Student: The target is a DNA-directed RNA polymerase specialized sigma24 family protein from Planococcus.

Target sequence: MSIDEQLIRRLADRDKQALSEIYDRYHLLVWNFARRNQADQASCEELVHFVFHELWARPVEFENGRKLAIALIECCKSKMAVQQKMKKCC

Starting binder: SDSELAFEVLLQLIGIYSDVLDQADRREVDLEQAKAIYRRKAEAVIEKYRGSVSPASIRSLEEWARIIEGNLAPYAPALNRRLAARGEN

The predicted pose of the binder on its target:
């Protein structure tokens, strides 16, 4: 069982240290993705915060046959798609 | 579309990163070996798609590969502490 799989199981058991360990492993990856897709630093910070907040709130949704790193980036892209759709409607 | 295929290729580069972190966690590779493995596999994936995505998307993916490889360096101090705690230096 991979370290990421162990971390997600610990997170599902509400181990907050597991969230910190996942953040250390993947924060830069998520940040770099946000930076290349957002206009300013505040928007990047909000997107990164959203992704890790969703991971804490619903860890099982990040465990669905996908690698954790991929699930984090897909969460990022999904949030940006919703934001872009709302801007067009406004 | 070109952007959808390019994103799927980016996800493959991210998957390679995750695999390399797992190898490092299992003590199968050190940092320099991890970088070399990542670079080789990332280059192979990008080359596989060179005729399928636009040249602009290829340049973006090549930049992504360099950025993702660079993420290994900040991870190295945490990895080295874990290896030292397990009696490996």
């Amino acid at each position: 069982m991979s370290i990421d799989e162990q971390l997600i199981r610990r997170l599902a058991d509400r181990d907050k240290q597991a969230l910190s360990e996942i953040y250390d492993r993947y924060h830069l990856l998520v940040w770099n993705f946000a930076r290349r897709n957002q206009a300013d630093q505040a928007s990047c910070e909000e997107l990164v915060h959203f992704v890790f907040h969703e991971l804490w709130a619903r860890p099982v949704e990040f465990e669905n046959g996908r690698k954790l790193a991929i699930a984090l980036i897909e969460c990022c892209k999904s949030k940006m798609a919703v934001q872009q759709k709302m801007k067009k409607c406004c | 579309s070109d952007s959808e295929l390019a994103f799927e290729v980016l996800l493959q580069l991210i998957g390679i990163y995750s695999d390399v972190l797992d190898q490092a966690d299992r003590r199968e590779v050190d940092l320099e070996q991890a970088k070399a493995i990542y670079r080789r596999k990332a280059e192979a994936v990008i080359e596989k798609y060179r005729g399928s995505v636009s040249p602009a998307s290829i340049r973006s993916l090549e930049e992504w590969a360099r950025i993702i490889e660079g993420n290994l360096a900040p991870y190295a101090p945490a990895l080295n502490r874990r290896l030292a705690a397990r009696g490996e230096n």

Tutor: All the structures and binding outcomes here are computer predictions, not measurements.

Student: Binder R40, in helix 2, has no steady contact with the target. Will the target be bound less tightly after R40S?

Tutor: No, about equally tightly, by prediction. Serine makes no steady contact either. Binder R81 and R82 gain salt bridges to target D24 and E21, without evident benefit. The starting design remains our template, the best so far.

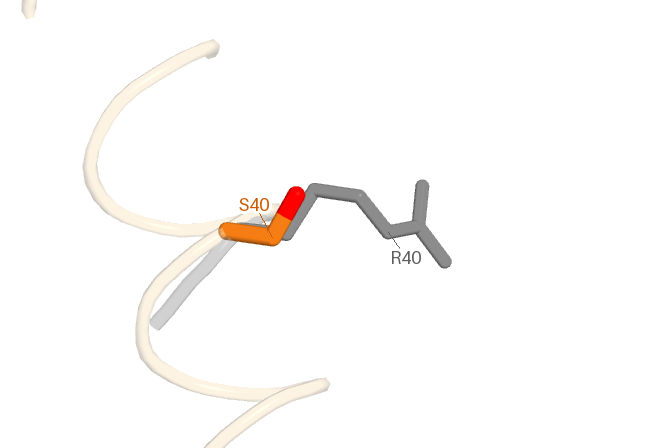
R40S, with the old side chain gray and the new one orange; target residues, otherwise blue, are too distant to appear. The close-ups each come from a single predicted structure, whose polar contacts are dashed; some don't hold up in repeat predictions, and the text doesn't count them.

Student: Binder W64, in helix 3, rests against target N32, F33 and R36. Does W64L reduce affinity?

Tutor: Yes, predicted affinity decreases. Leucine reaches only target R36, probably because it is too small to cover the same surface.

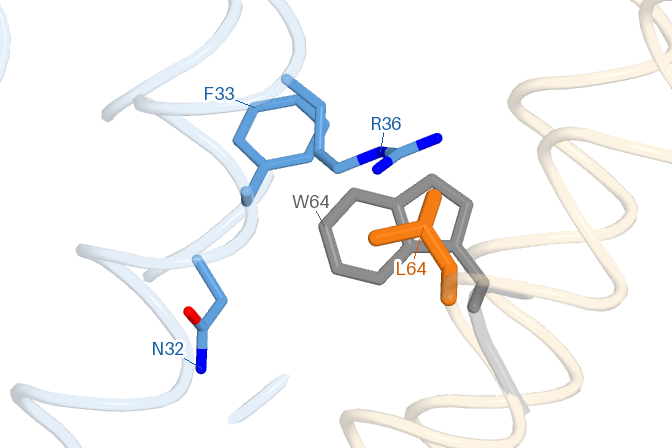
W64L beside target N32, F33 and R36.

Student: Binder Y17, in helix 1, lies against target Y26. Is the Y17R variant an improvement over the template?

Tutor: No, it's a large predicted step backward. This variant cannot be placed reliably on the target, so its contacts are unknown. Losing the aromatic pairing may be the cause.

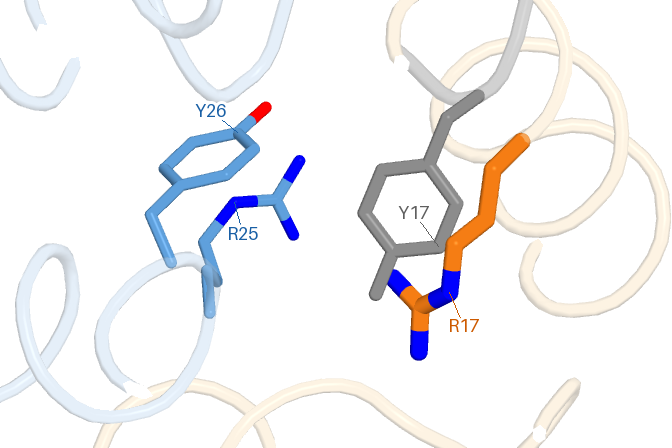
Y17R laid onto the template's pose, with target R25 and Y26.

Student: Binder Y38, in helix 2, makes no lasting target contact. Should Y38F be considered a gain-of-binding variant?

Tutor: Yes, it is predicted to gain binding. Phenylalanine lacks the hydroxyl and also has no steady target partner, so contacts don't explain the gain. The template now carries Y38F.

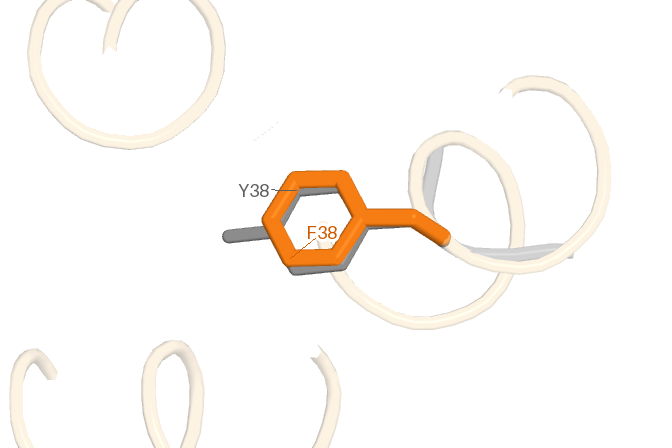
Y38F, with no target residue near enough to draw.

Student: Back to binder W64 and its partners, target N32, F33 and R36. What's your verdict on W64V: a help, a hindrance, or neither?

Tutor: A major hindrance to computed binding. Valine keeps only target R36, while binder L11 loses target E74 and binder I67 loses target R36. Being smaller than leucine and less suited to helices may explain its greater cost.

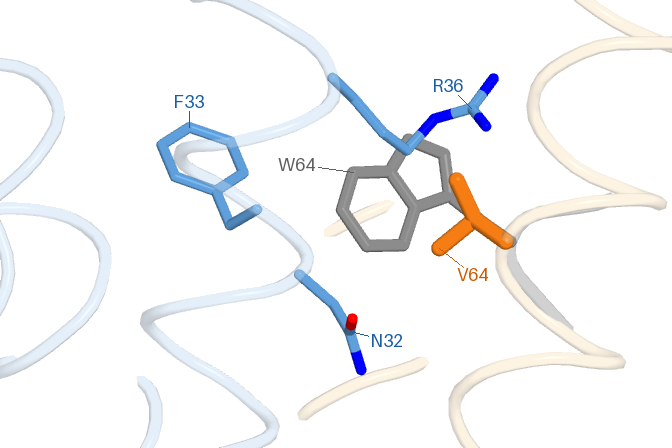
W64V with target N32, F33 and R36.

Student: Binder L21, in helix 1, nestles against target R25 and Y26. So if I introduce L21S, does binding go down?

Tutor: Yes, predicted binding drops. Serine holds neither partner, and binder I68, P74 and Y75 lose their target contacts too. Leucine's nonpolar bulk may help seat both contacting helices.

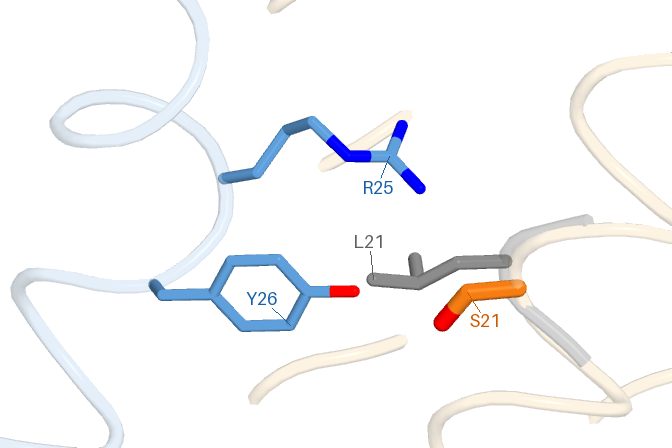
L21S near target R25 and Y26.

Student: Binder F7, in helix 1, touches target F33, I73 and K77. Will the target be bound less tightly after F7L?

Tutor: Yes, far less tightly, as modelled. Leucine retains only target K77, and binder L11 and I14 lose touch with target E74 and I70, respectively. The ring seems necessary to span this hydrophobic patch.

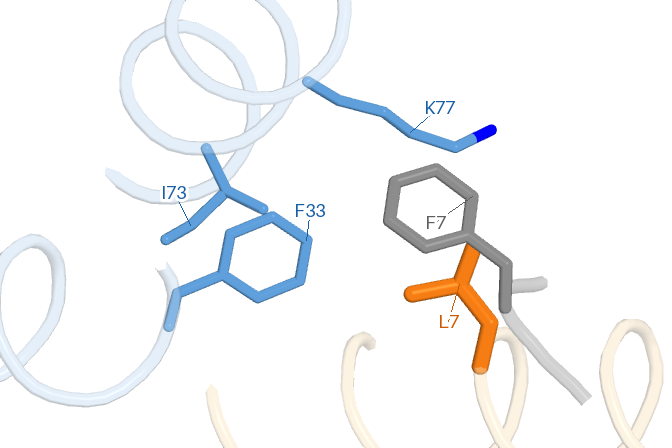
F7L beside target F33, I73 and K77.

Student: Does W64Y, replacing the tryptophan that meets target N32, F33 and R36, reduce affinity?

Tutor: No, predicted affinity seems steady. Tyrosine keeps those partners and adds a hydrogen bond to the backbone of target L29, suggesting that a broad aromatic ring is what matters. The template keeps W64.

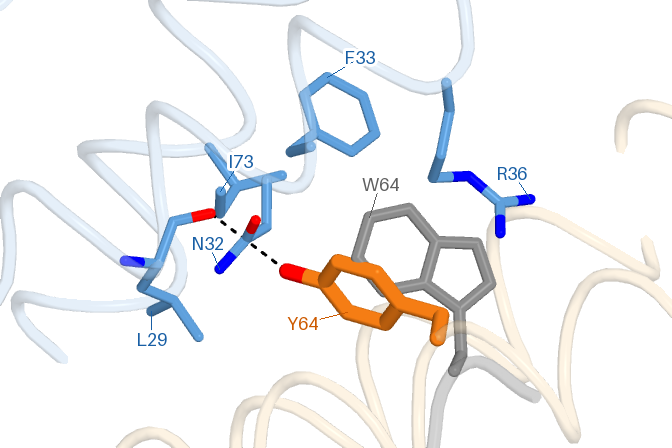
W64Y among target L29, N32, F33, R36 and I73.

Student: F7D replaces the binder ring lying against target F33, I73 and K77. Is that variant an improvement?

Tutor: No, predicted binding takes a big step backward. Aspartate only grazes target K77. Like leucine, it misses target F33 and I73, and the nearby opposite charge apparently cannot compensate.

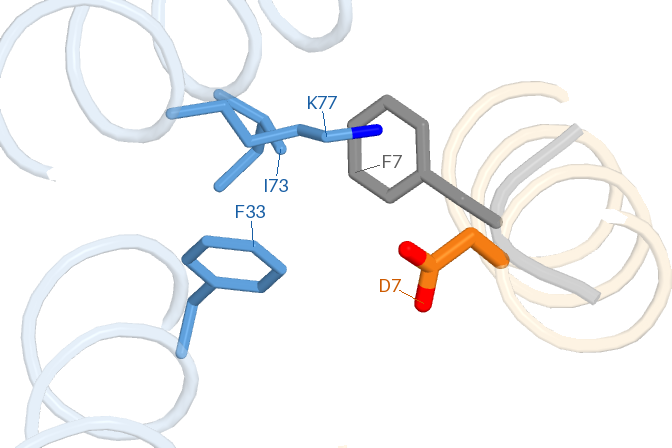
F7D with target F33, I73 and K77.

Student: Should L21F, at the binder leucine touching target R25 and Y26, count as a gain of binding?

Tutor: No, it is expected to lose a great deal. Phenylalanine contacts target R25 but not Y26, and binder G15 loses its hydrogen bond to target K67. New polar contacts from binder S18 and D22 don't rescue it. Serine seems too small here, and phenylalanine too bulky.

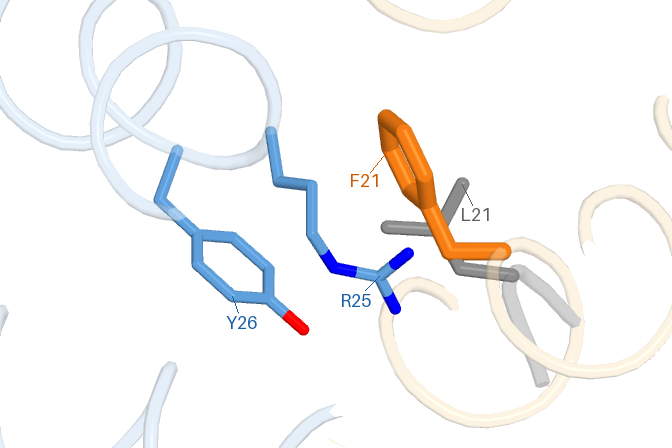
L21F beside target R25 and Y26.

Student: Binder D25, in helix 1, touches target I3 and forms a salt bridge with target R25. Is D25N a help, a hindrance, or neither?

Tutor: A hindrance, the prediction says. Asparagine still meets target I3, but target R25 loses both the salt bridge and its hydrogen bond with binder Y75. With size nearly unchanged, the missing charge is the likely cause.

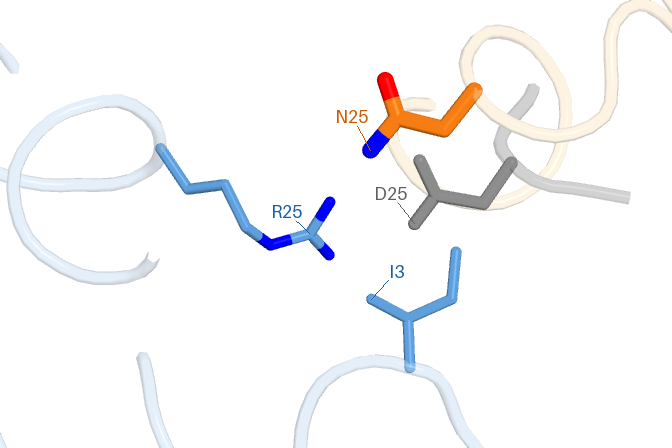
D25N with target I3 and R25.

Student: Binder I68, in helix 3, leans on target L29. If I introduce I68F, does binding go down?

Tutor: Yes, computed binding drops. Phenylalanine still touches target L29, so the contacts offer no clear explanation.

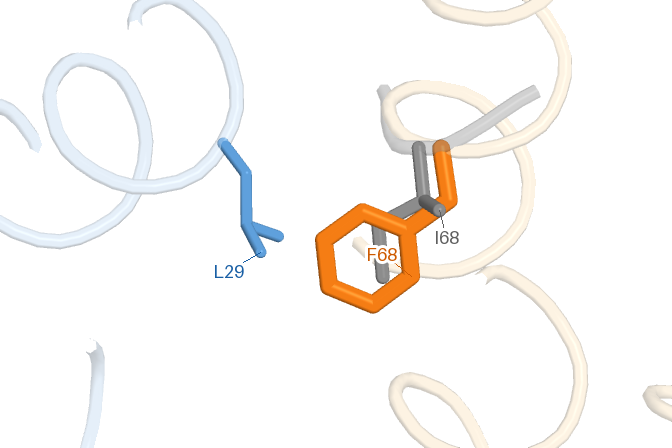
I68F next to target L29.

Student: Binder G15, in helix 1, makes a backbone hydrogen bond to target K67. Will the target be bound less tightly after G15E?

Tutor: Yes, weaker binding is predicted. Glutamate lies against target K67 without forming a salt bridge, the hydrogen bond disappears, and binder L11 loses target E74. Glycine may allow a closer approach.

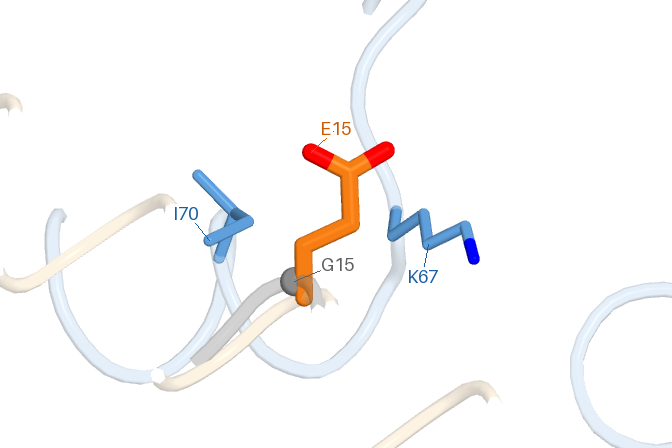
G15E near target K67 and I70.

Student: Binder S18, in helix 1, just brushes target D4, Y26, K67 and A69. Does S18E reduce affinity?

Tutor: Yes, modelled affinity falls sharply. Glutamate presses against target Y26, K67, L68 and A69, hydrogen bonding to the backbone of the last two, but it also sits near the negative target D4. Repulsion and the cost of burying a charge probably outweigh the added contacts.

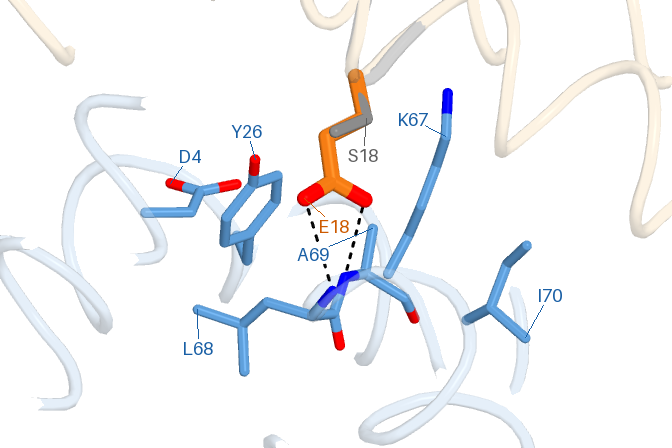
S18E among target D4, Y26, K67, L68, A69 and I70.

Student: With Y38F in place, binder W64 still covers target N32, F33 and R36. Is W64L an improvement on this template?

Tutor: No, it's again a predicted step backward. Leucine holds only target R36, as before, which supports the case for an aromatic ring.

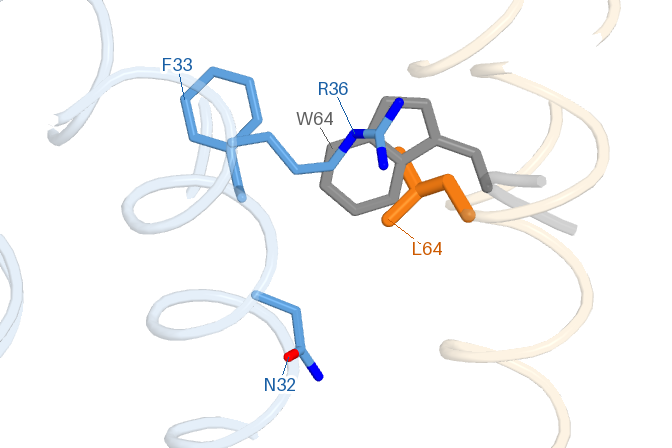
W64L alongside target N32, F33 and R36.

Student: Binder N71, in helix 3, touches target L28 and hydrogen bonds to target N32. Should N71L be considered a gain-of-binding variant?

Tutor: Yes, it gains predicted binding and joins the template. Leucine gives up the hydrogen bond but contacts both target L28 and L29, while binder I68 loses target L29. A nonpolar side chain probably suits these leucines better than an amide does.

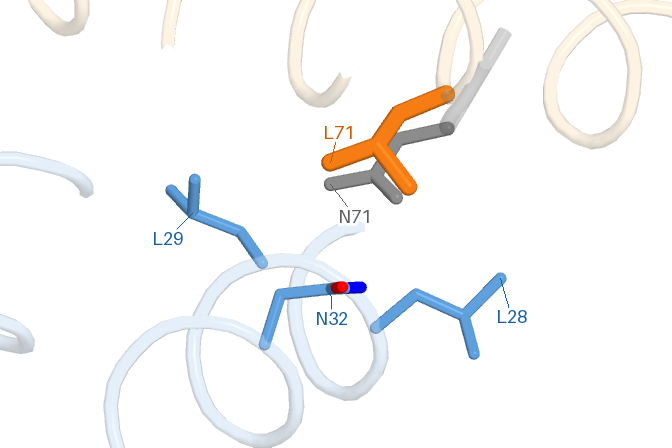
N71L with target L28, L29 and N32.

Student: Which design is best overall?

Tutor: The one with mutations Y38F and N71L. It is predicted to bind far better than the start, with a confidently modelled interface.

Final binder: SDSELAFEVLLQLIGIYSDVLDQADRREVDLEQAKAIFRRKAEAVIEKYRGSVSPASIRSLEEWARIIEGLLAPYAPALNRRLAARGEN

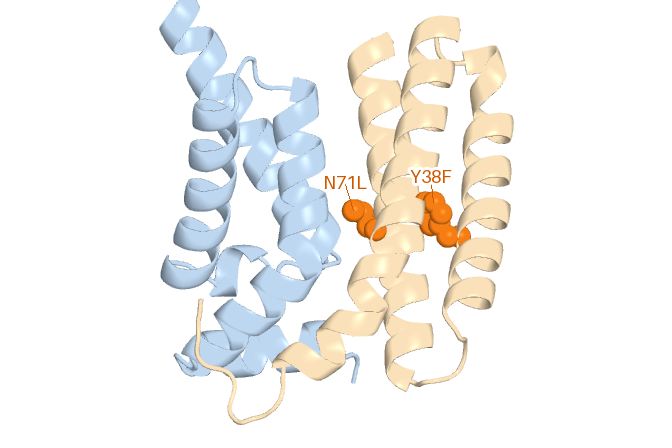
The final complex, with the target pale blue, the binder pale orange and the Y38F and N71L side chains as orange spheres.

Student: So what does this target want from a binder?

Tutor: The predictions favor a largely hydrophobic face on helices 1 and 3. In helix 1, that means phenylalanine at 7 against target F33 and I73, tyrosine at 17 against target Y26, and leucine at 21 against target R25 and Y26. In helix 3, it means tryptophan or tyrosine at 64 across target N32, F33 and R36, and leucine at 71 against target L28 and L29. Binder L10, L11 and I14 add nonpolar contacts, though no variant tests them.

Around that face, the predictions favor a negative charge at binder 25 for target R25, glycine at 15 and serine at 18. They also prefer phenylalanine at 38, for reasons the contacts don't reveal. They argue against smaller, nonaromatic side chains at binder 7 or 64, arginine at 17, serine at 21, phenylalanine at 21 or 68, and glutamate at 15 or 18.